How does a small helical protein hold on to a surface that is both oily and charged? This site exposes leucine, valine and methionine among arginines, lysines and glutamates, so a binder must cover the nonpolar patches without stranding the charges around them. The target is a DUF559 domain-containing protein from Candidatus Taylorbacteria, or possibly one domain of it.

Target sequence: MHSRLPYNKKLTQRARAMRTVSTLSEVLLWNQLKKKKLNGLQFYRQFPIHNYIVDFYCKEIKLAIEIDGAIHQTTRKEDTFRQREIESLGVSFLRFRTSEVEKDIGSVLIRIKNFSS

Starting minibinder, 68 residues: MKEERLQALAARYRRFQAEMQEFIRRYEEGGLSGEAVLRIFDRFERIRANFARAFNALLDDDDEEEAQ

In silico complex, binder last:
């Protein structure tokens, strides 16, 4: 068995990124959140909090929104630590699957609105 | 008109995404190897970046009044 090159690990990481990051879902949700279109709330894309970047953030209600792709293989441990650390700063999370955003964005918006009420 | 263009671009993206995800599935199952895999990943990443620019251009046209 020839040794596998270190690129196999990097290719696996690239594959995971391609499966989990959906340009379409981010664009669709941002189109609904931009310009304060959802309840007059100001959202930001790719917003830095502490040492992390969240997909969307609203300062007024301290809400981070993340769209999770098919890969949840950021280990649950790493994802849990990241979320707990951000939450310790008073930030709440809503997580949606790519399919929810792309196929049922109305329900996504309702959940965001219900959080802000 | 903007919504129709967004829907058309989204349909093209969904077809690309399906092709990309099928290739990645075969790679992760261990059925793909070799130099061609690297070139295909590079191509997918470039195509994805092109879609991101196209989507953002559509949204930026809508956001002209509220640019930064």

Every structure and every statement about binding here comes from a prediction model, and none from an assay. The binder lays two helices against the target, and each mutant is built on, and compared with, the current lead, which is at first the starting design.

What happens with Y27F, which removes a hydroxyl from the binder's first helix?

Prediction: The mutant binds about as tightly as before. Phe27 rests on the target's Leu11 and Ala15 just as tyrosine does, suggesting that the hydroxyl adds little. Binder Glu28 loses its packing against target Arg19, and the starting design stays.

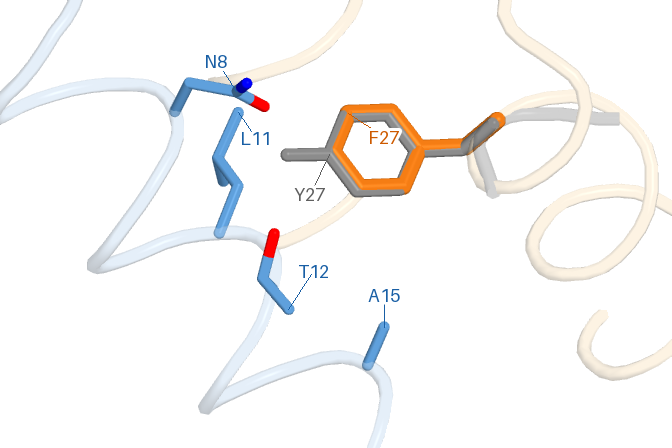
Y27F beside target Leu11, Thr12 and Ala15, with the old side chain gray, the new one orange and target residues blue. Dashes in these pictures mark polar contacts in a single prediction; only those that persist from model to model count as bonds in the text.

What if Y27F comes with K2R and Q17R?

Prediction: Tighter binding is expected, and all three swaps enter the current lead. Binder Lys2 sits near the like-charged target Lys34, whereas Arg2 makes no lasting contact. Binder Gln17 only grazes target Ser22, but Arg17 forms a salt bridge with target Glu102. Phe27 keeps its partners. Relieved repulsion and a new charge pair are both plausible causes, and this mutant cannot separate them.

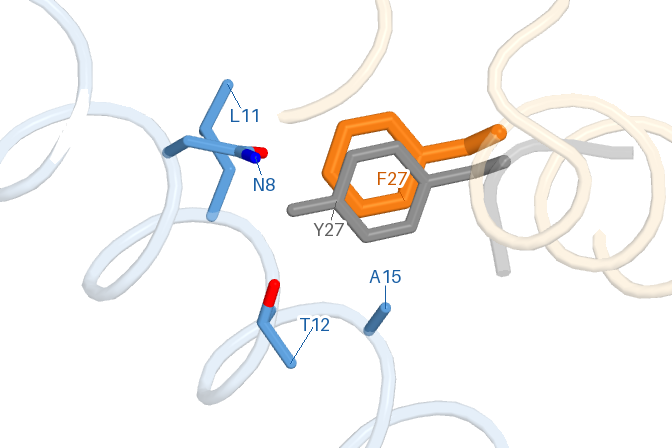
Y27F with target Asn8, Leu11, Thr12 and Ala15.

How do R17H, F41Y and Q68T fare together?

Prediction: The mutant binds far more weakly, and the model cannot place it reliably. Binder Phe41, on the second helix, lies against target Leu11, Arg14, Ala15 and Met18, where a hydroxyl may be hard to accommodate. Histidine is also shorter than Arg17 and mostly uncharged, a poorer partner for target Glu102. Binder Gln68 has no regular partner to lose.

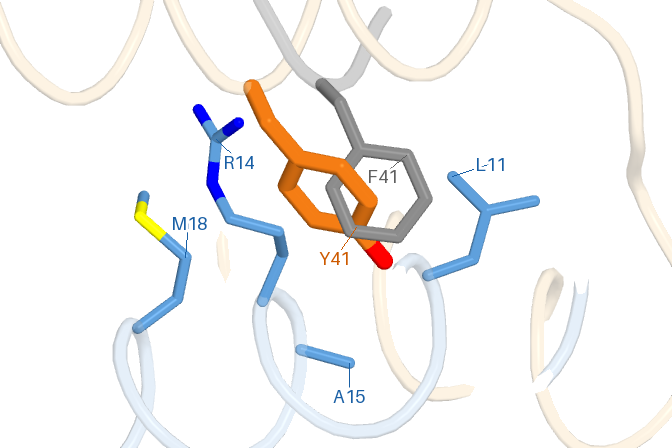
F41Y with target Leu11, Arg14, Ala15 and Met18.

What does F27R do?

Prediction: Binding becomes much weaker, with no dependable arrangement of the complex. The swap puts a charge where the binder's ring covers target Leu11 and Ala15. Since tyrosine and phenylalanine both serve here, this patch probably favors an uncharged ring.

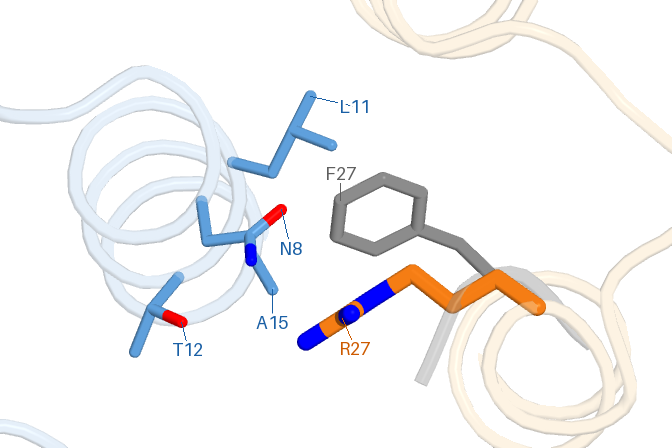
F27R beside target Leu11, Thr12 and Ala15.

What about R17L, F41M, E66D and Q68I?

Prediction: These four weaken binding greatly and leave the docking uncertain. Binder Leu17 cannot form a salt bridge with target Glu102, and Met41, though nonpolar, lacks the flat face that phenylalanine offers target Leu11 and Met18. Either could matter. Binder positions 66 and 68 have no persistent contacts in the current lead.

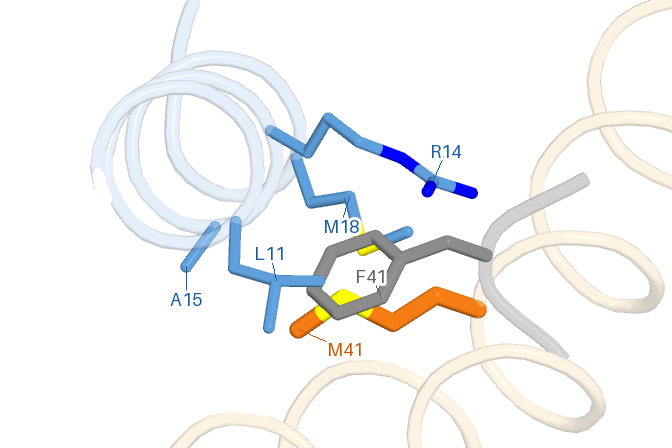
F41M among target Leu11, Arg14, Ala15 and Met18.

How does the second helix take N56M?

Prediction: This mutant binds more tightly and becomes the current lead. Binder Asn56 hydrogen-bonds to target Arg45, while Met56 packs against it. Arginine has a hydrocarbon stem as well as a charged tip, and covering it may be worth more than an exposed hydrogen bond. Elsewhere, binder Tyr13 gains contact with target Thr23, while binder Leu6 and Leu59 leave target Asn31 and Val27, respectively.

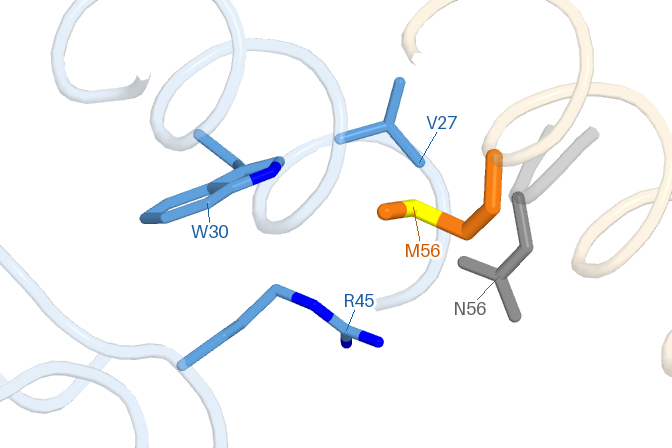
N56M with target Val27, Trp30 and Arg45.

Does Q21N, which shortens a side chain by one carbon, make a difference?

Prediction: The binder holds more weakly. Both amides only brush target Arg19, so the contacts do not explain it. Asparagine's lower preference for helices may contribute.

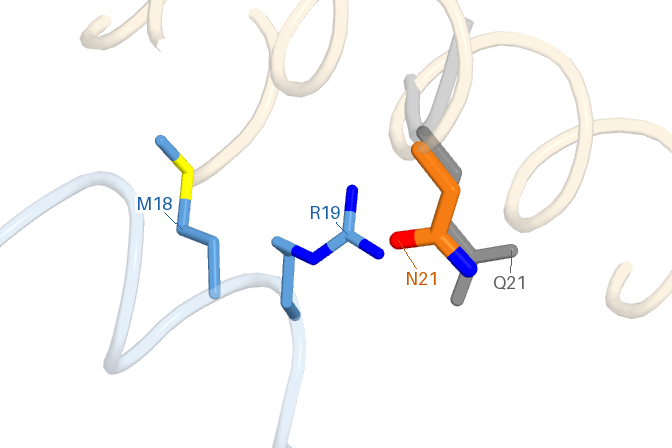
Q21N near target Met18 and Arg19.

What follows from R17D, F41V, A52F and F55G?

Prediction: Much weaker binding follows, with no trustworthy placement. Binder Asp17 brings a like charge to target Glu102, Val41 shrinks a central side chain, and Gly55 removes the ring covering target Leu24 and Val27. Phe52 adds bulk where alanine just reaches target Thr23. No one swap can be singled out.

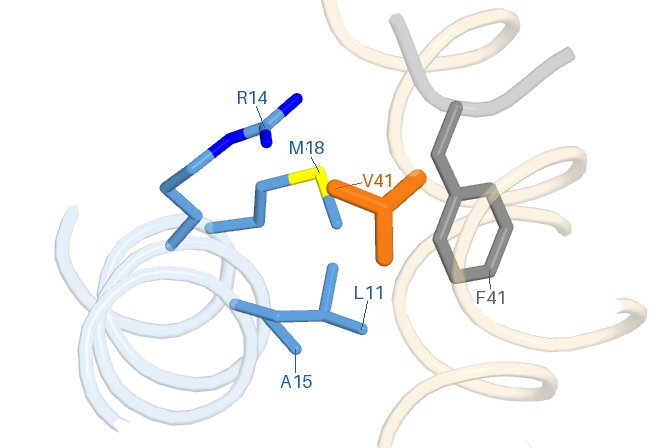
F41V with target Leu11, Arg14, Ala15 and Met18.

And R14D, E28T, E45A and F55L?

Prediction: The mutant binds far more weakly, and its position on the target is unresolved. The binder gives up the acids that pair with target Arg19 and Arg14, at positions 28 and 45 respectively. Its own Arg14, which leans on target Leu24, becomes shorter, and Phe55 shrinks beside the same leucine. Both charge pairing and packing may suffer.

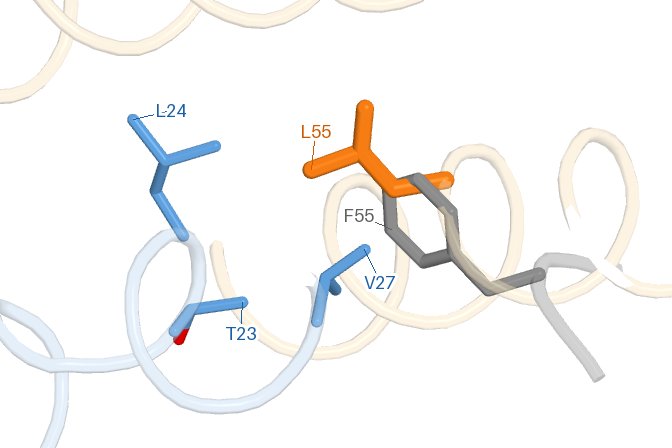
F55L beside target Thr23, Leu24 and Val27.

What happens when R14E, L38E and F44N are combined?

Prediction: A large weakening results, with no clear bound arrangement. Binder Leu38 packs against target Leu11, and Phe44 lies at the edge of target Met18, so polar replacements plausibly suit neither. Glu14 also reverses the binder's charge beside target Leu24.

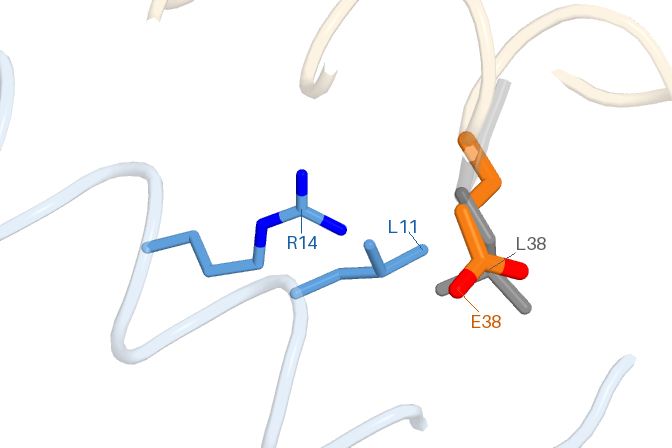
L38E with target Leu11 and Arg14.

What does E64P do near the end of the second helix?

Prediction: It weakens binding. Neither side chain stays in touch with the target, yet the distant binder Phe27 loses contact with target Thr12. Proline disrupts helices, so the effect may travel through the backbone.

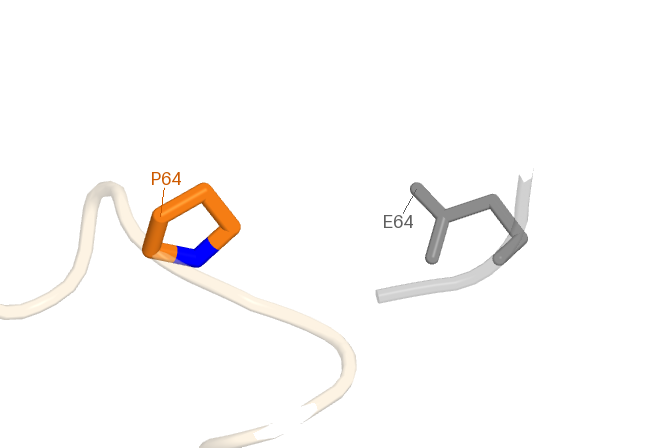
E64P, with the old binder laid onto the new pose and no target residue close enough to draw.

How do R17Q, M20T and E64R compare?

Prediction: They bind much more weakly as a set, and no convincing complex emerges. Binder Gln17 gives up the charge that pairs with target Glu102, and Thr20 is short and polar where methionine meets target Met18. Binder Glu64 has no fixed partner. The starting design docks with Gln17, so that swap seems an incomplete explanation.

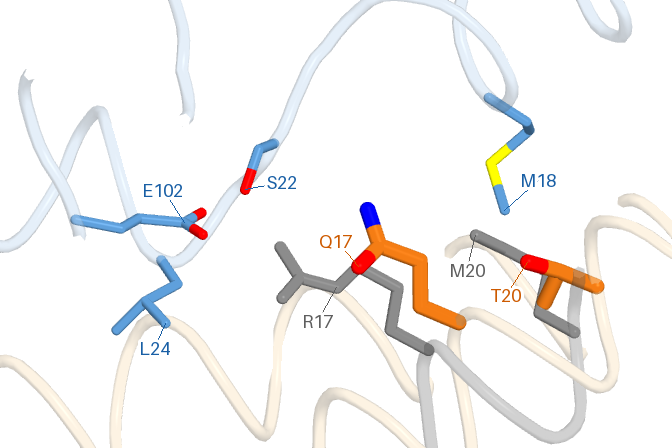
M20T and R17Q with target Met18, Ser22, Leu24 and Glu102.

What does reversing a charge with R25D do?

Prediction: Binding is weaker. Binder Arg25 hardly reaches target Arg19, while Asp25 forms a salt bridge with it, so the contacts would suggest the opposite. A new charge pair does not guarantee a gain.

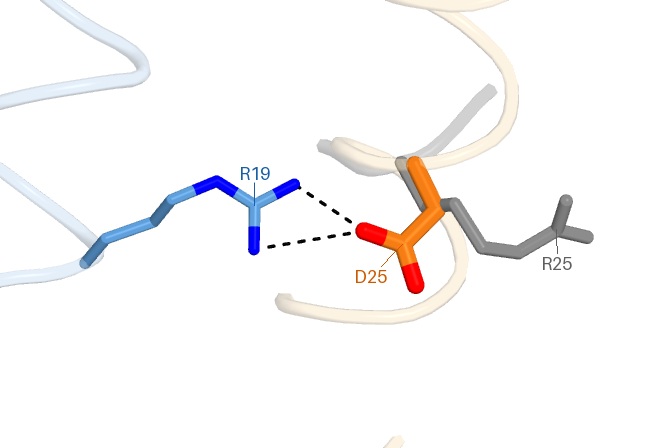
R25D beside target Arg19.

What about trimming a side chain with L59A?

Prediction: The mutant binds far more weakly. Binder Leu59 packs against target Asn31, whereas Ala59 has only a backbone hydrogen bond to target Lys34. Binder Phe55 and Met56 pick up target Thr23 and Val27, and binder Phe27 loses target Thr12. Leucine's bulk may help seat this end of the helix.

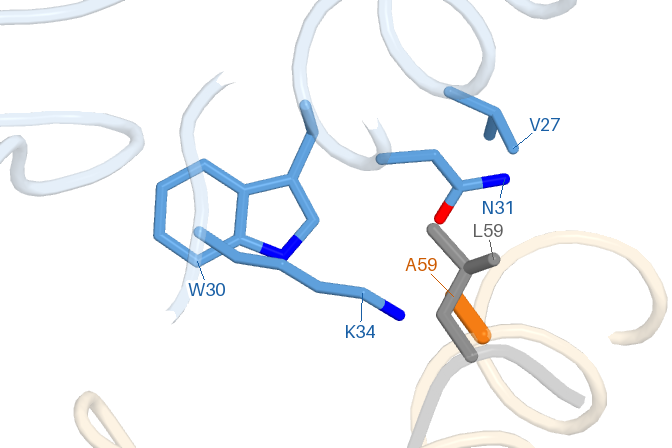
L59A with target Val27, Trp30, Asn31 and Lys34.

Where do R17E, Q21N and F55M lead?

Prediction: They lead to much weaker binding. Binder Glu17 loses the bridge to target Glu102, Asn21 still only skims target Arg19, and Met55 keeps target Val27 but not Leu24. New contacts from binder Arg48 to target Met18, and from binder Met56 to target Val27, apparently do not compensate. Only Q21N has been shown to cost something alone.

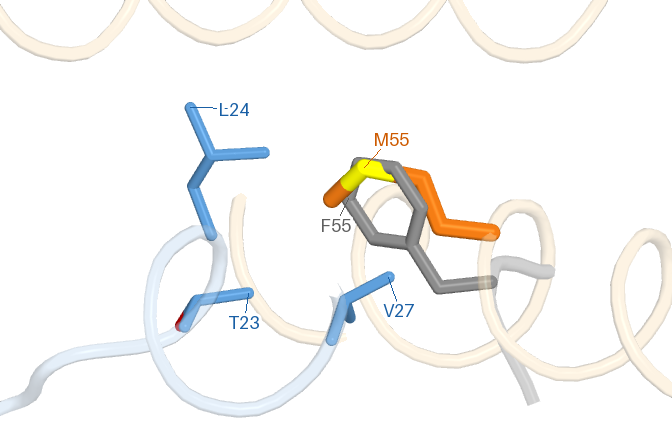
F55M with target Thr23, Leu24 and Val27.

What if A10L, R25D, A52K and F55M come together?

Prediction: The mutant binds more tightly, and the current lead takes all four swaps. Where the binder's alanines scarcely reach the target, Leu10 now packs on target Leu28, and Lys52 lies along target Thr23 and pairs with target Glu26. Binder Asp25 bridges to target Arg19, and Met55 rests on target Val27. Binder Met56 gains target Glu26 and Val27, and binder Leu59 gains target Trp30. The longer side chains may fill vacant space, but the credit belongs to the set, especially as R25D alone is unfavorable.

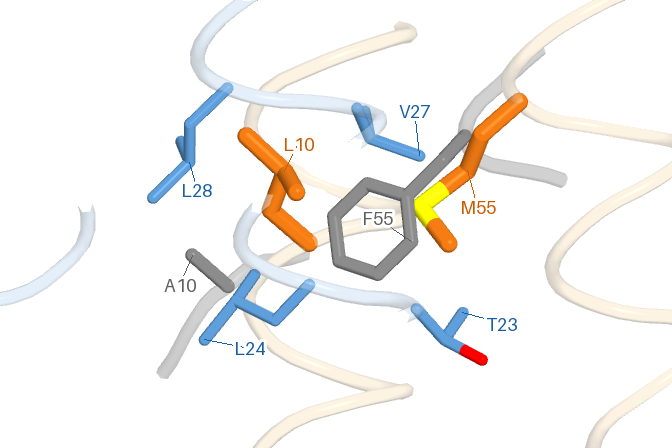
F55M and A10L with target Thr23, Leu24, Val27 and Leu28.

How does R48I fare?

Prediction: Binding weakens sharply, and the model finds no reliable fit. Binder Arg48 lies against target Val21 and Thr23 and hydrogen-bonds to the threonine. Isoleucine's side chain cannot make that bond, though this need not be the cause.

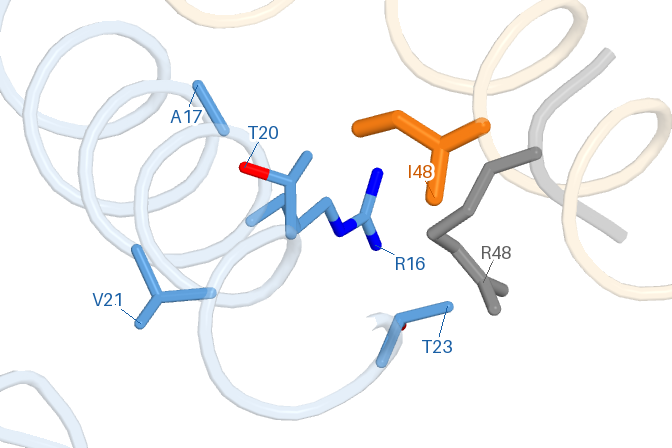
R48I near target Ala17, Val21 and Thr23.

Does the change of branching in L10I matter?

Prediction: Binding is essentially unchanged, and Leu10 stays. Binder Ile10 packs on target Leu24 instead of Leu28, while binder Leu38 gains target Tyr7. This stretch seems to accept either nonpolar shape.

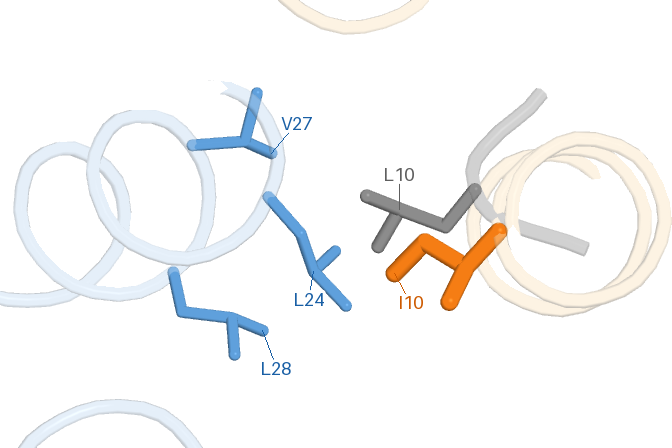
L10I with target Leu24, Val27 and Leu28.

What if R48I is joined by S33D and D61E?

Prediction: The mutant binds about as tightly as the current lead, which is kept. Binder Ile48 packs on target Met18 and Val21, while binder positions 33 and 61 stay clear of the target before and after. The contacts do not explain the contrast with R48I alone, but Arg48's hydrogen bond cannot be called essential.

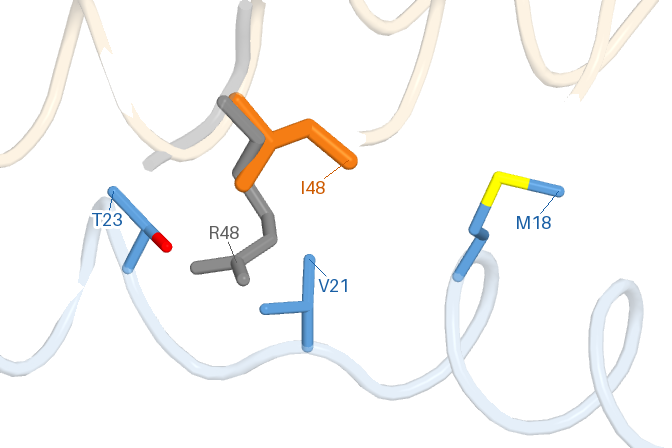
R48I with target Met18, Val21 and Thr23.

The best design overall carries K2R, A10L, Q17R, R25D, Y27F, A52K, F55M and N56M. It is predicted to bind far more tightly than the start, with a confidently modelled interface.

Final sequence: MREERLQALLARYRRFRAEMQEFIDRFEEGGLSGEAVLRIFDRFERIRANFKRAMMALLDDDDEEEAQ

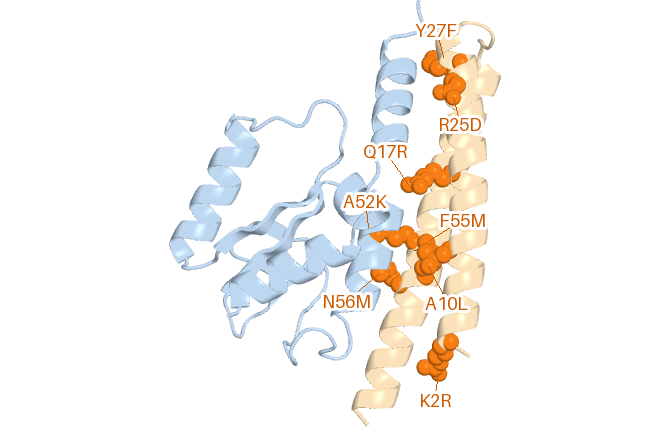
The final complex, with the target pale blue, the binder pale orange and the side chains that differ from the start as orange spheres.

So what does this target want? The predictions favor a nonpolar core over its Leu11, Ala15 and Met18, supplied by the binder's Met20, Ile24, Leu38, Phe41, Phe44 and an uncharged ring at 27. Along the target's stretch from Leu24 to Asn31, they favor binder leucine or isoleucine at 10, methionine at 56 and leucine at 59, with Met55 fitting in the right company.

Around these patches they favor matched charges: binder Arg17 for target Glu102, binder Lys52 for target Glu26, binder acids at 28, 42 and 45 for target Arg19 and Arg14, and an acidic helix end for target Lys34, Lys35 and Arg45. Many of these positions are changed only in groups, or never, so their separate worth is uncertain.

The predictions disfavor a charge at binder position 27, alanine at 59, asparagine at 21, proline at 64, and combinations that strip the core or remove Arg17. Swaps at 25 and 48 fare differently with different companions, so each is best judged in the design that carries it.